# A minibinder against a DUF4878 domain

A methionine on one of the target's helices lay at the center of this site, surrounded by aromatic side chains from the binder. The target was a DUF4878 domain-containing protein from an unclassified Anaerobiospirillum, and the binder was a 67-residue minibinder. Every structure and binding outcome described here was computed, and none was measured.

Target sequence: MLSKFKTLCAGLIMAVTVVACGGGSTPEETAKNYIEAVVASDLEAVVATVNIPDESKREDIKGKLGMLIASFQDKIQKNEGFDKYEIKDVVIKDNEATLTVISTFKNGETNSDDLRLIKVDGKWLINLKRKSSGLFDTRNSAPMEPPAPVEDPQ

Starting binder: DDDDDFVVYFSNNLFPPNSTGSKKVDGYTYKWKMEELKDGRVKAEFYAYDSNGKLVSYWYAYYYYDQ

The two are predicted to dock like this:
């Protein structure tokens, strides 16, 4: 977290690991923090925008977010660089929100990312909790537990 | 609360069907392989290697892409 100094005027000398709250006062602010962190390949900043109510799942979520960043960074490279992003279709209902982040790359290609957010303690965070509406969601989460060395992929 | 209620959704824009990829983030190397199955599902395999090249995480999922 080297580029965010909105609250820099306090604690400047303290060498704390900033568990930066990536959550903003609006869903848009959090979405901006998210996409800017993804573009910067800053995993900890991305994790900071996500609601993780069960800390036992933090490492699993972080690994999956790392994979998402890797794919996005690969897409940036293949499309000549990142150009800009736009946030649109913001819908807020009670403590939940949805919005779309449209990314444009330098070659004109785009990426659309629909985000769900939840307000927790006055801050908006990305909501990764499963929407209970997948008709054909047959995903079975049987992750490999590492009691032994992980094998090469086949 | 152990229903795997937390999911990172992947889109076909980031993980196209029948594609493979590799990219390094924060010292880890991430590799993915997407295989479209005859029944319409996509088998996704995800690999993470540490800075020494050791495979430290592997997971897979079956899902349908968003239309």
């Amino acid at each position: 977290m080297l580029s965010k100094f909105k609250t820099l005027c306090a604690g400047l000398i303290m060498a704390v690991t900033v568990v930066a709250c990536g959550g903003g006062s609006t869903p848009e602010e959090t979405a901006k923090n998210y996409i800017e962190a993804v573009v910067a390949s800053d995993l900890e900043a991305v994790v900071a925008t996500v609601n993780i109510p069960d800390e036992s799942k933090r490492e699993d979520i972080k690994g999956k977010l790392g994979m998402l960043i890797a794919s996005f960074q690969d897409k940036i490279q293949k499309n000549e660089g990142f150009d800009k992003y736009e946030i649109k279709d913001v819908v807020i209902k009670d403590n939940e929100a949805t919005l779309t982040v449209i990314s444009t790359f330098k070659n004109g290609e785009t990426n659309s990312d629909d985000l769900r957010l939840i307000k927790v303690d006055g801050k908006w965070l990305i909501n990764l909790k499963r929407k209970s509406s997948g008709l054909f969601d047959t995903r079975n989460s049987a992750p490999m537990e590492p009691p032994a060395p992980v094998e090469d992929p086949q | 609360d152990d229903d795997d209620d937390f999911v990172v959704y992947f889109s076909n824009n980031l993980f196209p069907p029948n594609s493979t990829g590799s990219k390094k983030v924060d010292g880890y190397t991430y590799k993915w392989k997407m295989e479209e199955l005859k029944d319409g599902r996509v088998k996704a395999e995800f690999y993470a290697y540490d800075s020494n090249g050791k495979l430290v995480s592997y997971w897979y999922a079956y899902y349908y892409y968003d239309q």

That methionine was the target's Met67. The binder laid its strands across the helix, while its long N-terminal loop ran alongside and hydrogen-bonded to the backbone of the target's Leu128 and Arg130. Each step made one or more swaps in the best design so far and was compared with it.

## Along the methionine helix

The first step combined D2E, F10Y and N13D. In the binder's loop, Asp2 had no steady contact, Phe10 rested on the target's Leu68, and the backbone of Asn13 bonded to Lys75. In short, predicted binding was far better, and all three swaps were kept. Tyr10 hydrogen-bonded to the target's Lys64 backbone and lay against Lys64, Met67 and Leu68. Asp13 kept its bond, met Asn111 and added a bond to the Ser112 backbone, while Glu2 stayed free. The added polar anchors probably steadied the loop, though no single swap could take the credit.

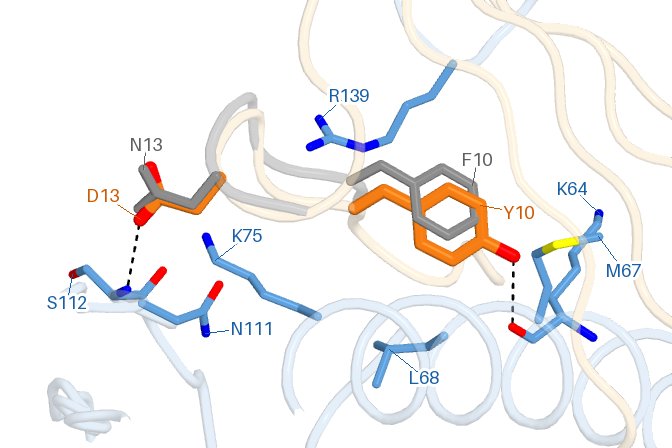
F10Y and N13D near the target's Lys64, Met67, Leu68, Lys75, Asn111 and Ser112, with old side chains gray, new ones orange and target residues blue. The close-ups each come from a single predicted structure, whose polar contacts are dashed; the text goes by what most predictions agree on, which may be fewer bonds.

Next, A48Q replaced an alanine on the binder's third strand that had no steady target contact. With glutamine present, the modelled hold tightened, and the swap was carried forward. Gln48 only grazed the target's Gly63, and the binder's Asp26 gained contact with Leu43. A longer side chain may have filled space over the glycine, but so light a touch explained little.

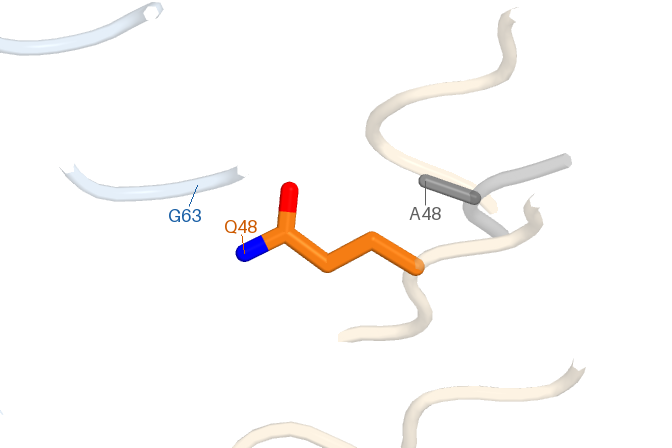
A48Q beside the target's Gly63.

## The edges of the site

Y62V changed a fourth-strand tyrosine that brushed Ser141, Ala142 and Pro143 in the target's tail. The variant was predicted to be indistinguishable from the best design so far and was set aside. Val62 merely skimmed Thr138, suggesting that the ring had contributed little.

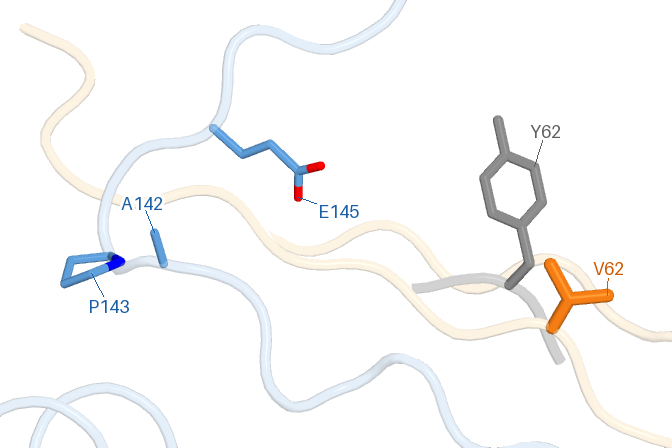
Y62V with the target's Ala142, Pro143 and Glu145.

F6Y and K23N came together. The binder's Phe6 sat against the target's Pro53, Ile61, Leu128 and Lys129; Lys23, on the first strand, lay along Ala70, Gln73 and Asp74 and hydrogen-bonded to Gln77. By the model's account, binding was about unchanged, and neither swap was kept. Tyr6 lost Ile61, while Asn23 touched only Ala70 and bonded to its backbone. Both changes were apparently tolerated, unless their effects cancelled.

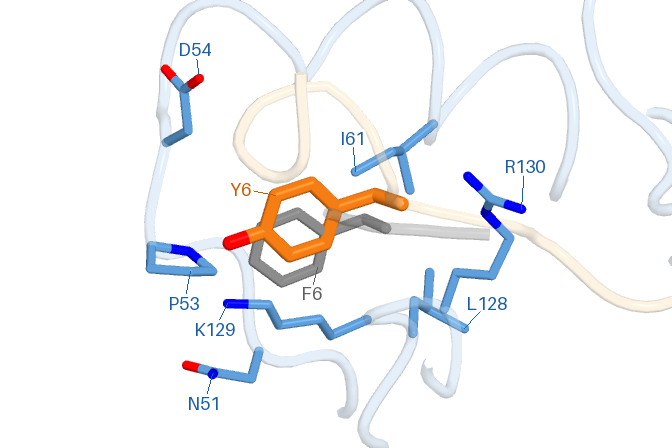
F6Y among the target's Pro53, Ile61, Leu128 and Lys129.

## The hydrophobic face of the helix

L14A was paired with K31E. The binder's Leu14 nestled against the target's Leu68, Ser71 and Phe72, with a backbone bond to Ser71, while Lys31 on the second strand only grazed Met67. For predicted binding, the pair was highly detrimental and was dropped. The binder shifted, Ala14 scarcely reached Ser71, and Glu31 still grazed Met67. Lost hydrophobic packing was the likelier cause, although the charge reversal could have contributed.

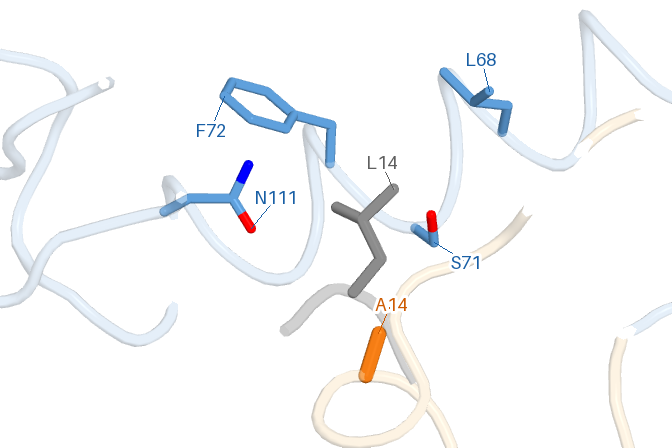
L14A facing the target's Leu68, Ser71, Phe72 and Asn111.

F46S removed a third-strand ring that rested on the target's Met67. This variant was predicted to bind far less tightly and was discarded. Ser46 still touched the methionine, but the binder's Tyr10 lost its packing against Lys64. A small polar group was probably poor cover for methionine, and the ring may also have supported its aromatic neighbors.

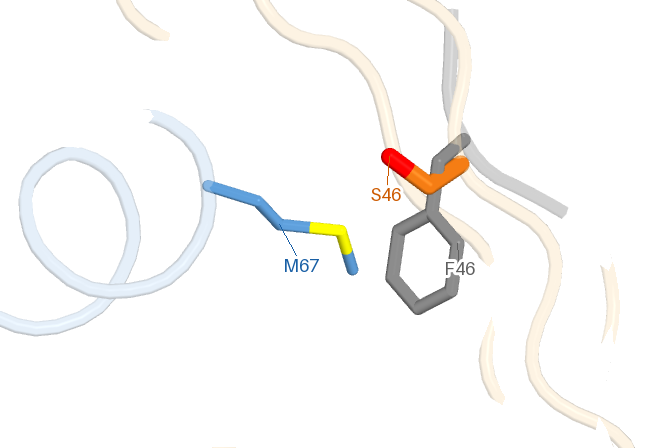
F46S next to the target's Met67.

## The binder's N-terminal loop

F6L and S11P both altered the loop, where Phe6 occupied the target's Pro53 and Ile61 patch and Ser11 brushed Ser112. The forecast was better binding, and both joined the best design so far. In a shifted pose, Leu6 kept the phenylalanine's partners and added Lys57, Pro11 settled against Asp113, and the binder's Leu14 reached Asn111. Leucine may have fitted the patch better, or proline may have stiffened the loop; the step could not separate them.

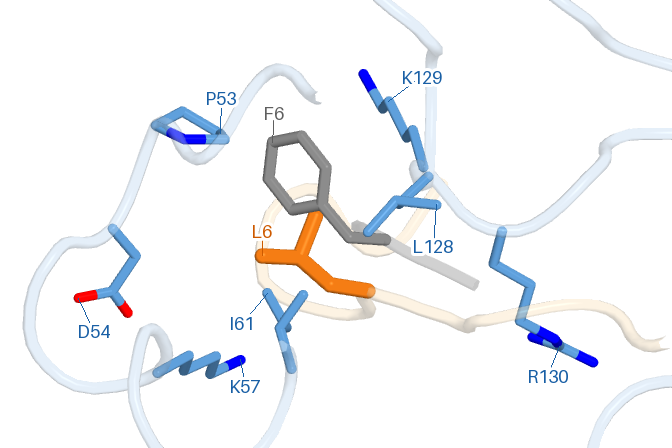
F6L among the target's Pro53, Lys57, Ile61, Leu128 and Lys129.

D4E and L14M followed. Asp4 had no steady partner, whereas Leu14 now touched the target's Leu68, Ser71, Phe72 and Asn111. With these swaps, the computed hold loosened greatly, so they were left behind. Glu4 stayed free, and Met14 kept only Ser71 and Phe72, without the backbone bond. The pose moved, and the binder's Tyr9 lost its bond to the Lys131 backbone. Together with the alanine variant, this hinted that the site needed leucine's branched shape as well as its hydrophobicity.

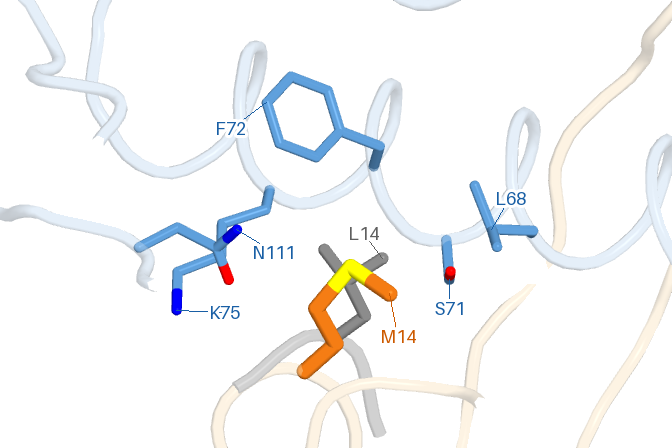
L14M with the target's Leu68, Ser71, Phe72 and Asn111.

## The binder's sheet and the target's tail

The next step joined L55I, W59Y and Y62A. The binder's Leu55 had no steady contact, fourth-strand Trp59 covered the target's Lys64 and Met67, and Tyr62 skimmed the tail. The set was predicted to bind far more loosely and was rejected. The binder moved, and Tyr59 touched Lys64 and Phe136 but left Met67. Ile55 remained free and Ala62 grazed Asn140. Since position 62 had tolerated valine, the smaller ring at 59 was the leading suspect.

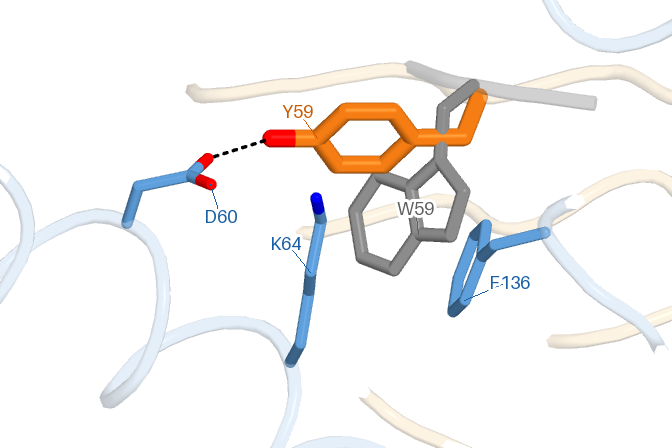
W59Y near the target's Asp60, Lys64 and Phe136, with the old binder laid onto the new pose.

W32N, Y60W and A61F were tried together. Second-strand Trp32 spanned the target's Met67, Ala70, Ser71 and Asp74. Tyr60 lay against Pro146 and Pro147 and bonded to the backbone of Pro147 and Ala148, while Ala61 touched Met144. The model indicated greatly diminished binding, and none was kept. In the altered pose, Asn32 retained only Met67, Trp60 lay along the tail without those bonds, and Phe61 found no steady partner. Any of these losses could have mattered.

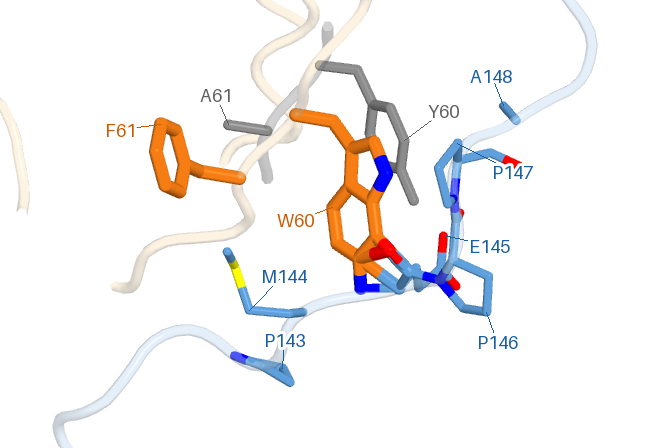
Y60W and A61F beside the target's tail from Pro143 to Ala148.

L6A, W59F and Y60K changed the binder's contacts with the Pro53 patch, with Lys64 and Met67, and with the tail prolines, respectively. Their predicted effect was severely detrimental, and they were dropped. The pose shifted: Ala6 only brushed Ile61, Phe59 lost Met67, and Lys60 grazed Ser141. The binder's Asp5 and Val7 also lost their backbone bonds to Arg130 and Leu128, suggesting that side-chain packing had helped hold that pairing in place.

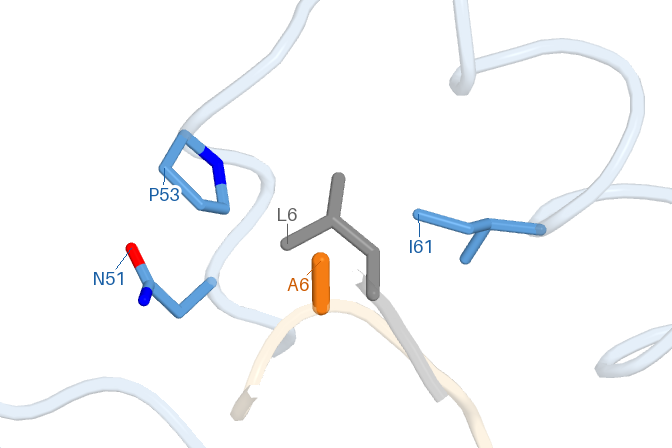
L6A near the target's Asn51, Pro53 and Ile61, with the old binder laid onto the new pose.

## The loop and its surroundings

L6V and P11E replaced the leucine in the target's Pro53 patch and the proline against Asp113. This variant was expected to bind less tightly and was not retained. The binder shifted, Val6 only skimmed Leu128 and Lys129, and Glu11 brought its negative charge close to Asp113. Short reach and repulsion plausibly outweighed a new salt bridge from the binder's Asp5 to Lys57.

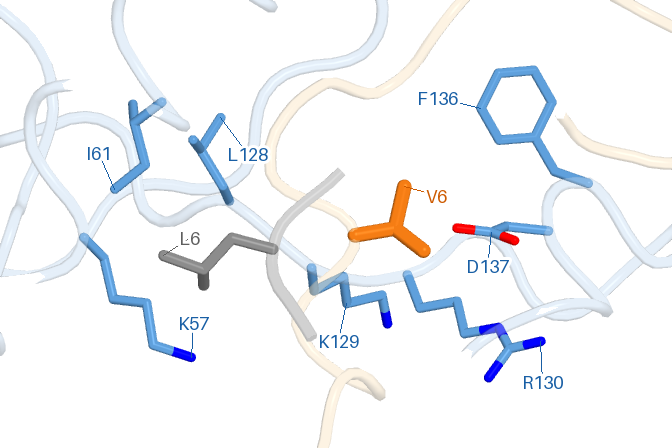
L6V with the target's Lys57, Ile61, Leu128 and Lys129.

K31P and L55G involved a strand lysine that grazed the target's Met67 and a loop leucine with no steady contact. The prediction was far worse binding, and both were discarded. Neither new residue held a target contact, yet the pose changed. Contacts did not explain this; proline in a strand, or a flexible glycine, may have unsettled the binder's fold.

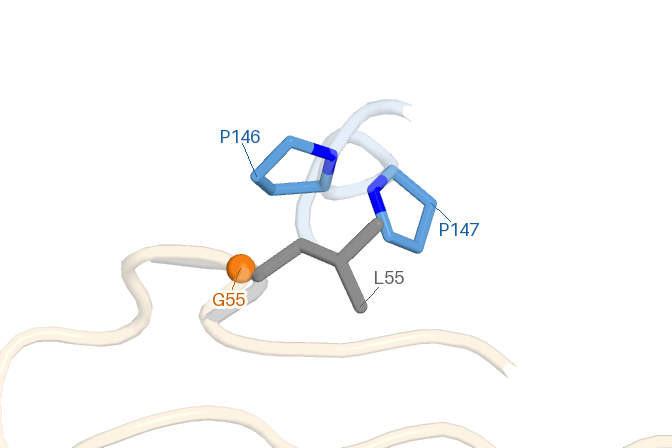
L55G near the target's Pro146 and Pro147, with the old binder laid onto the new pose.

Y9F came with V25F. The binder's Tyr9 touched the target's Lys131 and Ser141 and bonded to the Lys131 backbone, while first-strand Val25 met Ile69 and Ala70. With both swaps, the predicted hold loosened, and they were set aside. Phe9 lost the bond and kept only glancing contacts. Phe25 reached Ser41, Leu43, Gly66 and Ile69, but the binder's Asp26 lost Leu43. The missing hydroxyl or the added bulk could have been responsible.

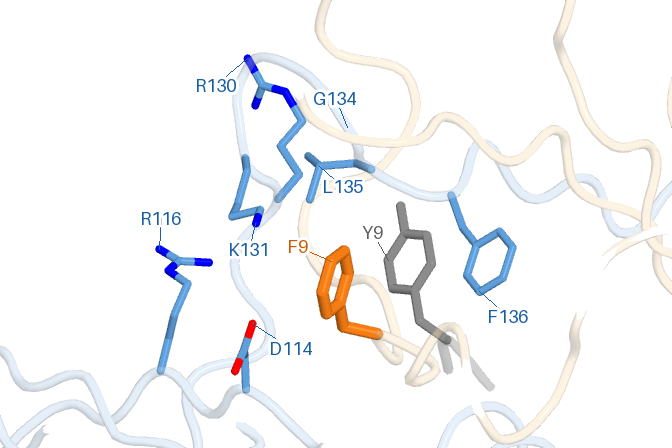
Y9F with the target's Asp114, Arg130 and Lys131.

Y10L alone replaced the tyrosine that bonded to the target's Lys64 backbone and lay against Lys64, Met67 and Leu68. Modelled binding was far looser, and the swap was rejected. Leu10 just grazed Leu68, the pose shifted, and the binder's Asp5 and Tyr9 lost their hydrogen bonds. The ring and hydroxyl together had probably anchored the loop.

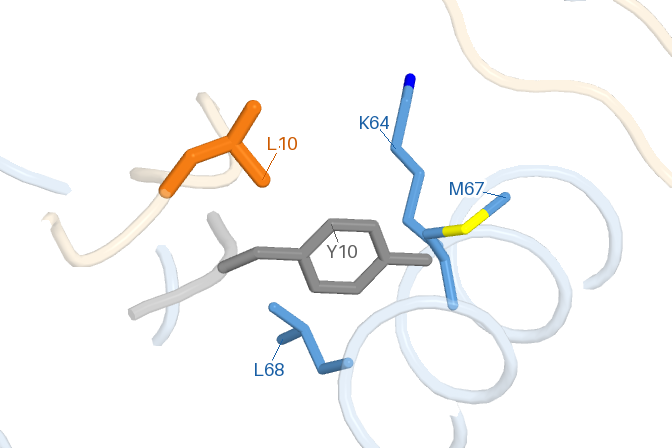
Y10L facing the target's Lys64, Met67 and Leu68.

D5E lengthened a loop residue whose backbone paired with the target's Arg130. The model suggested no real effect on binding, and aspartate stayed. Glu5 kept the pairing and added packing and a salt bridge with Arg130, but such a bridge, if exposed to water, may be worth little.

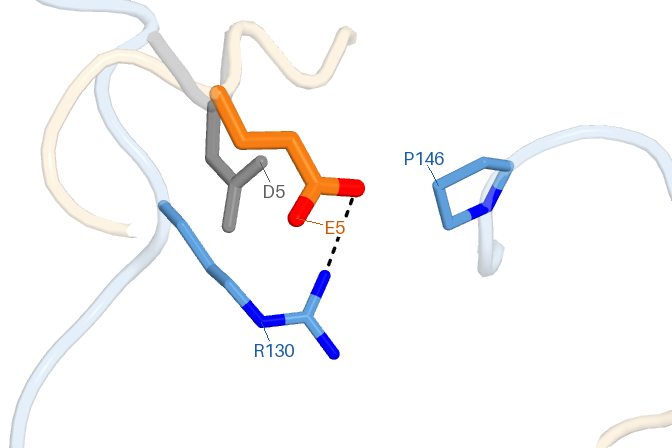
D5E with the target's Arg130 and Pro146.

## What the target wants

The best design overall carried D2E, F6L, F10Y, S11P, N13D and A48Q. It was predicted to bind far better than the starting binder, with a confidently modelled interface.

Final binder: DEDDDLVVYYPNDLFPPNSTGSKKVDGYTYKWKMEELKDGRVKAEFYQYDSNGKLVSYWYAYYYYDQ

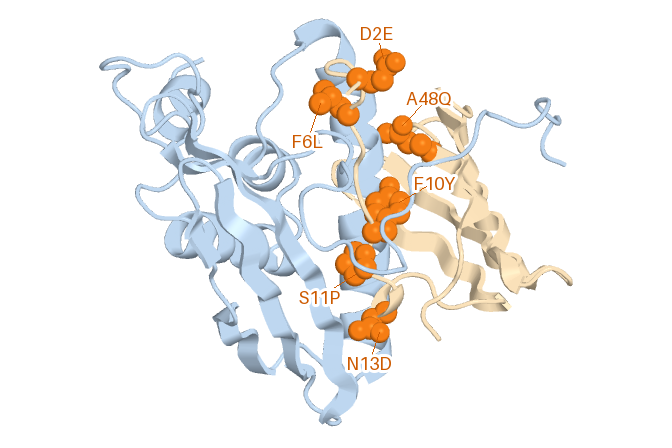
The whole final complex, with the target pale blue, the binder pale orange and side chains that differ from the start as orange spheres.

The predictions favored aromatic cover around the target's Met67. Single swaps supported the binder's Tyr10, with its bond to the Lys64 backbone, and Phe46, as well as Gln48 near Gly63. Combined swaps pointed less certainly to Trp32 and Trp59 on the same helix.

They also favored an anchored loop: Leu6 in the Pro53 and Ile61 patch, Leu14 against Leu68 and Phe72, Pro11 beside Asp113, and backbone pairing with Leu128 and Arg130. The binder's Tyr9, Asp13 and Tyr60 supplied further hydrogen bonds to the target's backbone, though none was tested alone.

The models argued against shrinking the aromatic anchors and, more tentatively, against short side chains at 6, alanine or methionine at 14, an acid facing Asp113, and proline at 31 paired with glycine at 55. Glutamate at 5 and valine at 62 were tolerated without predicted gain.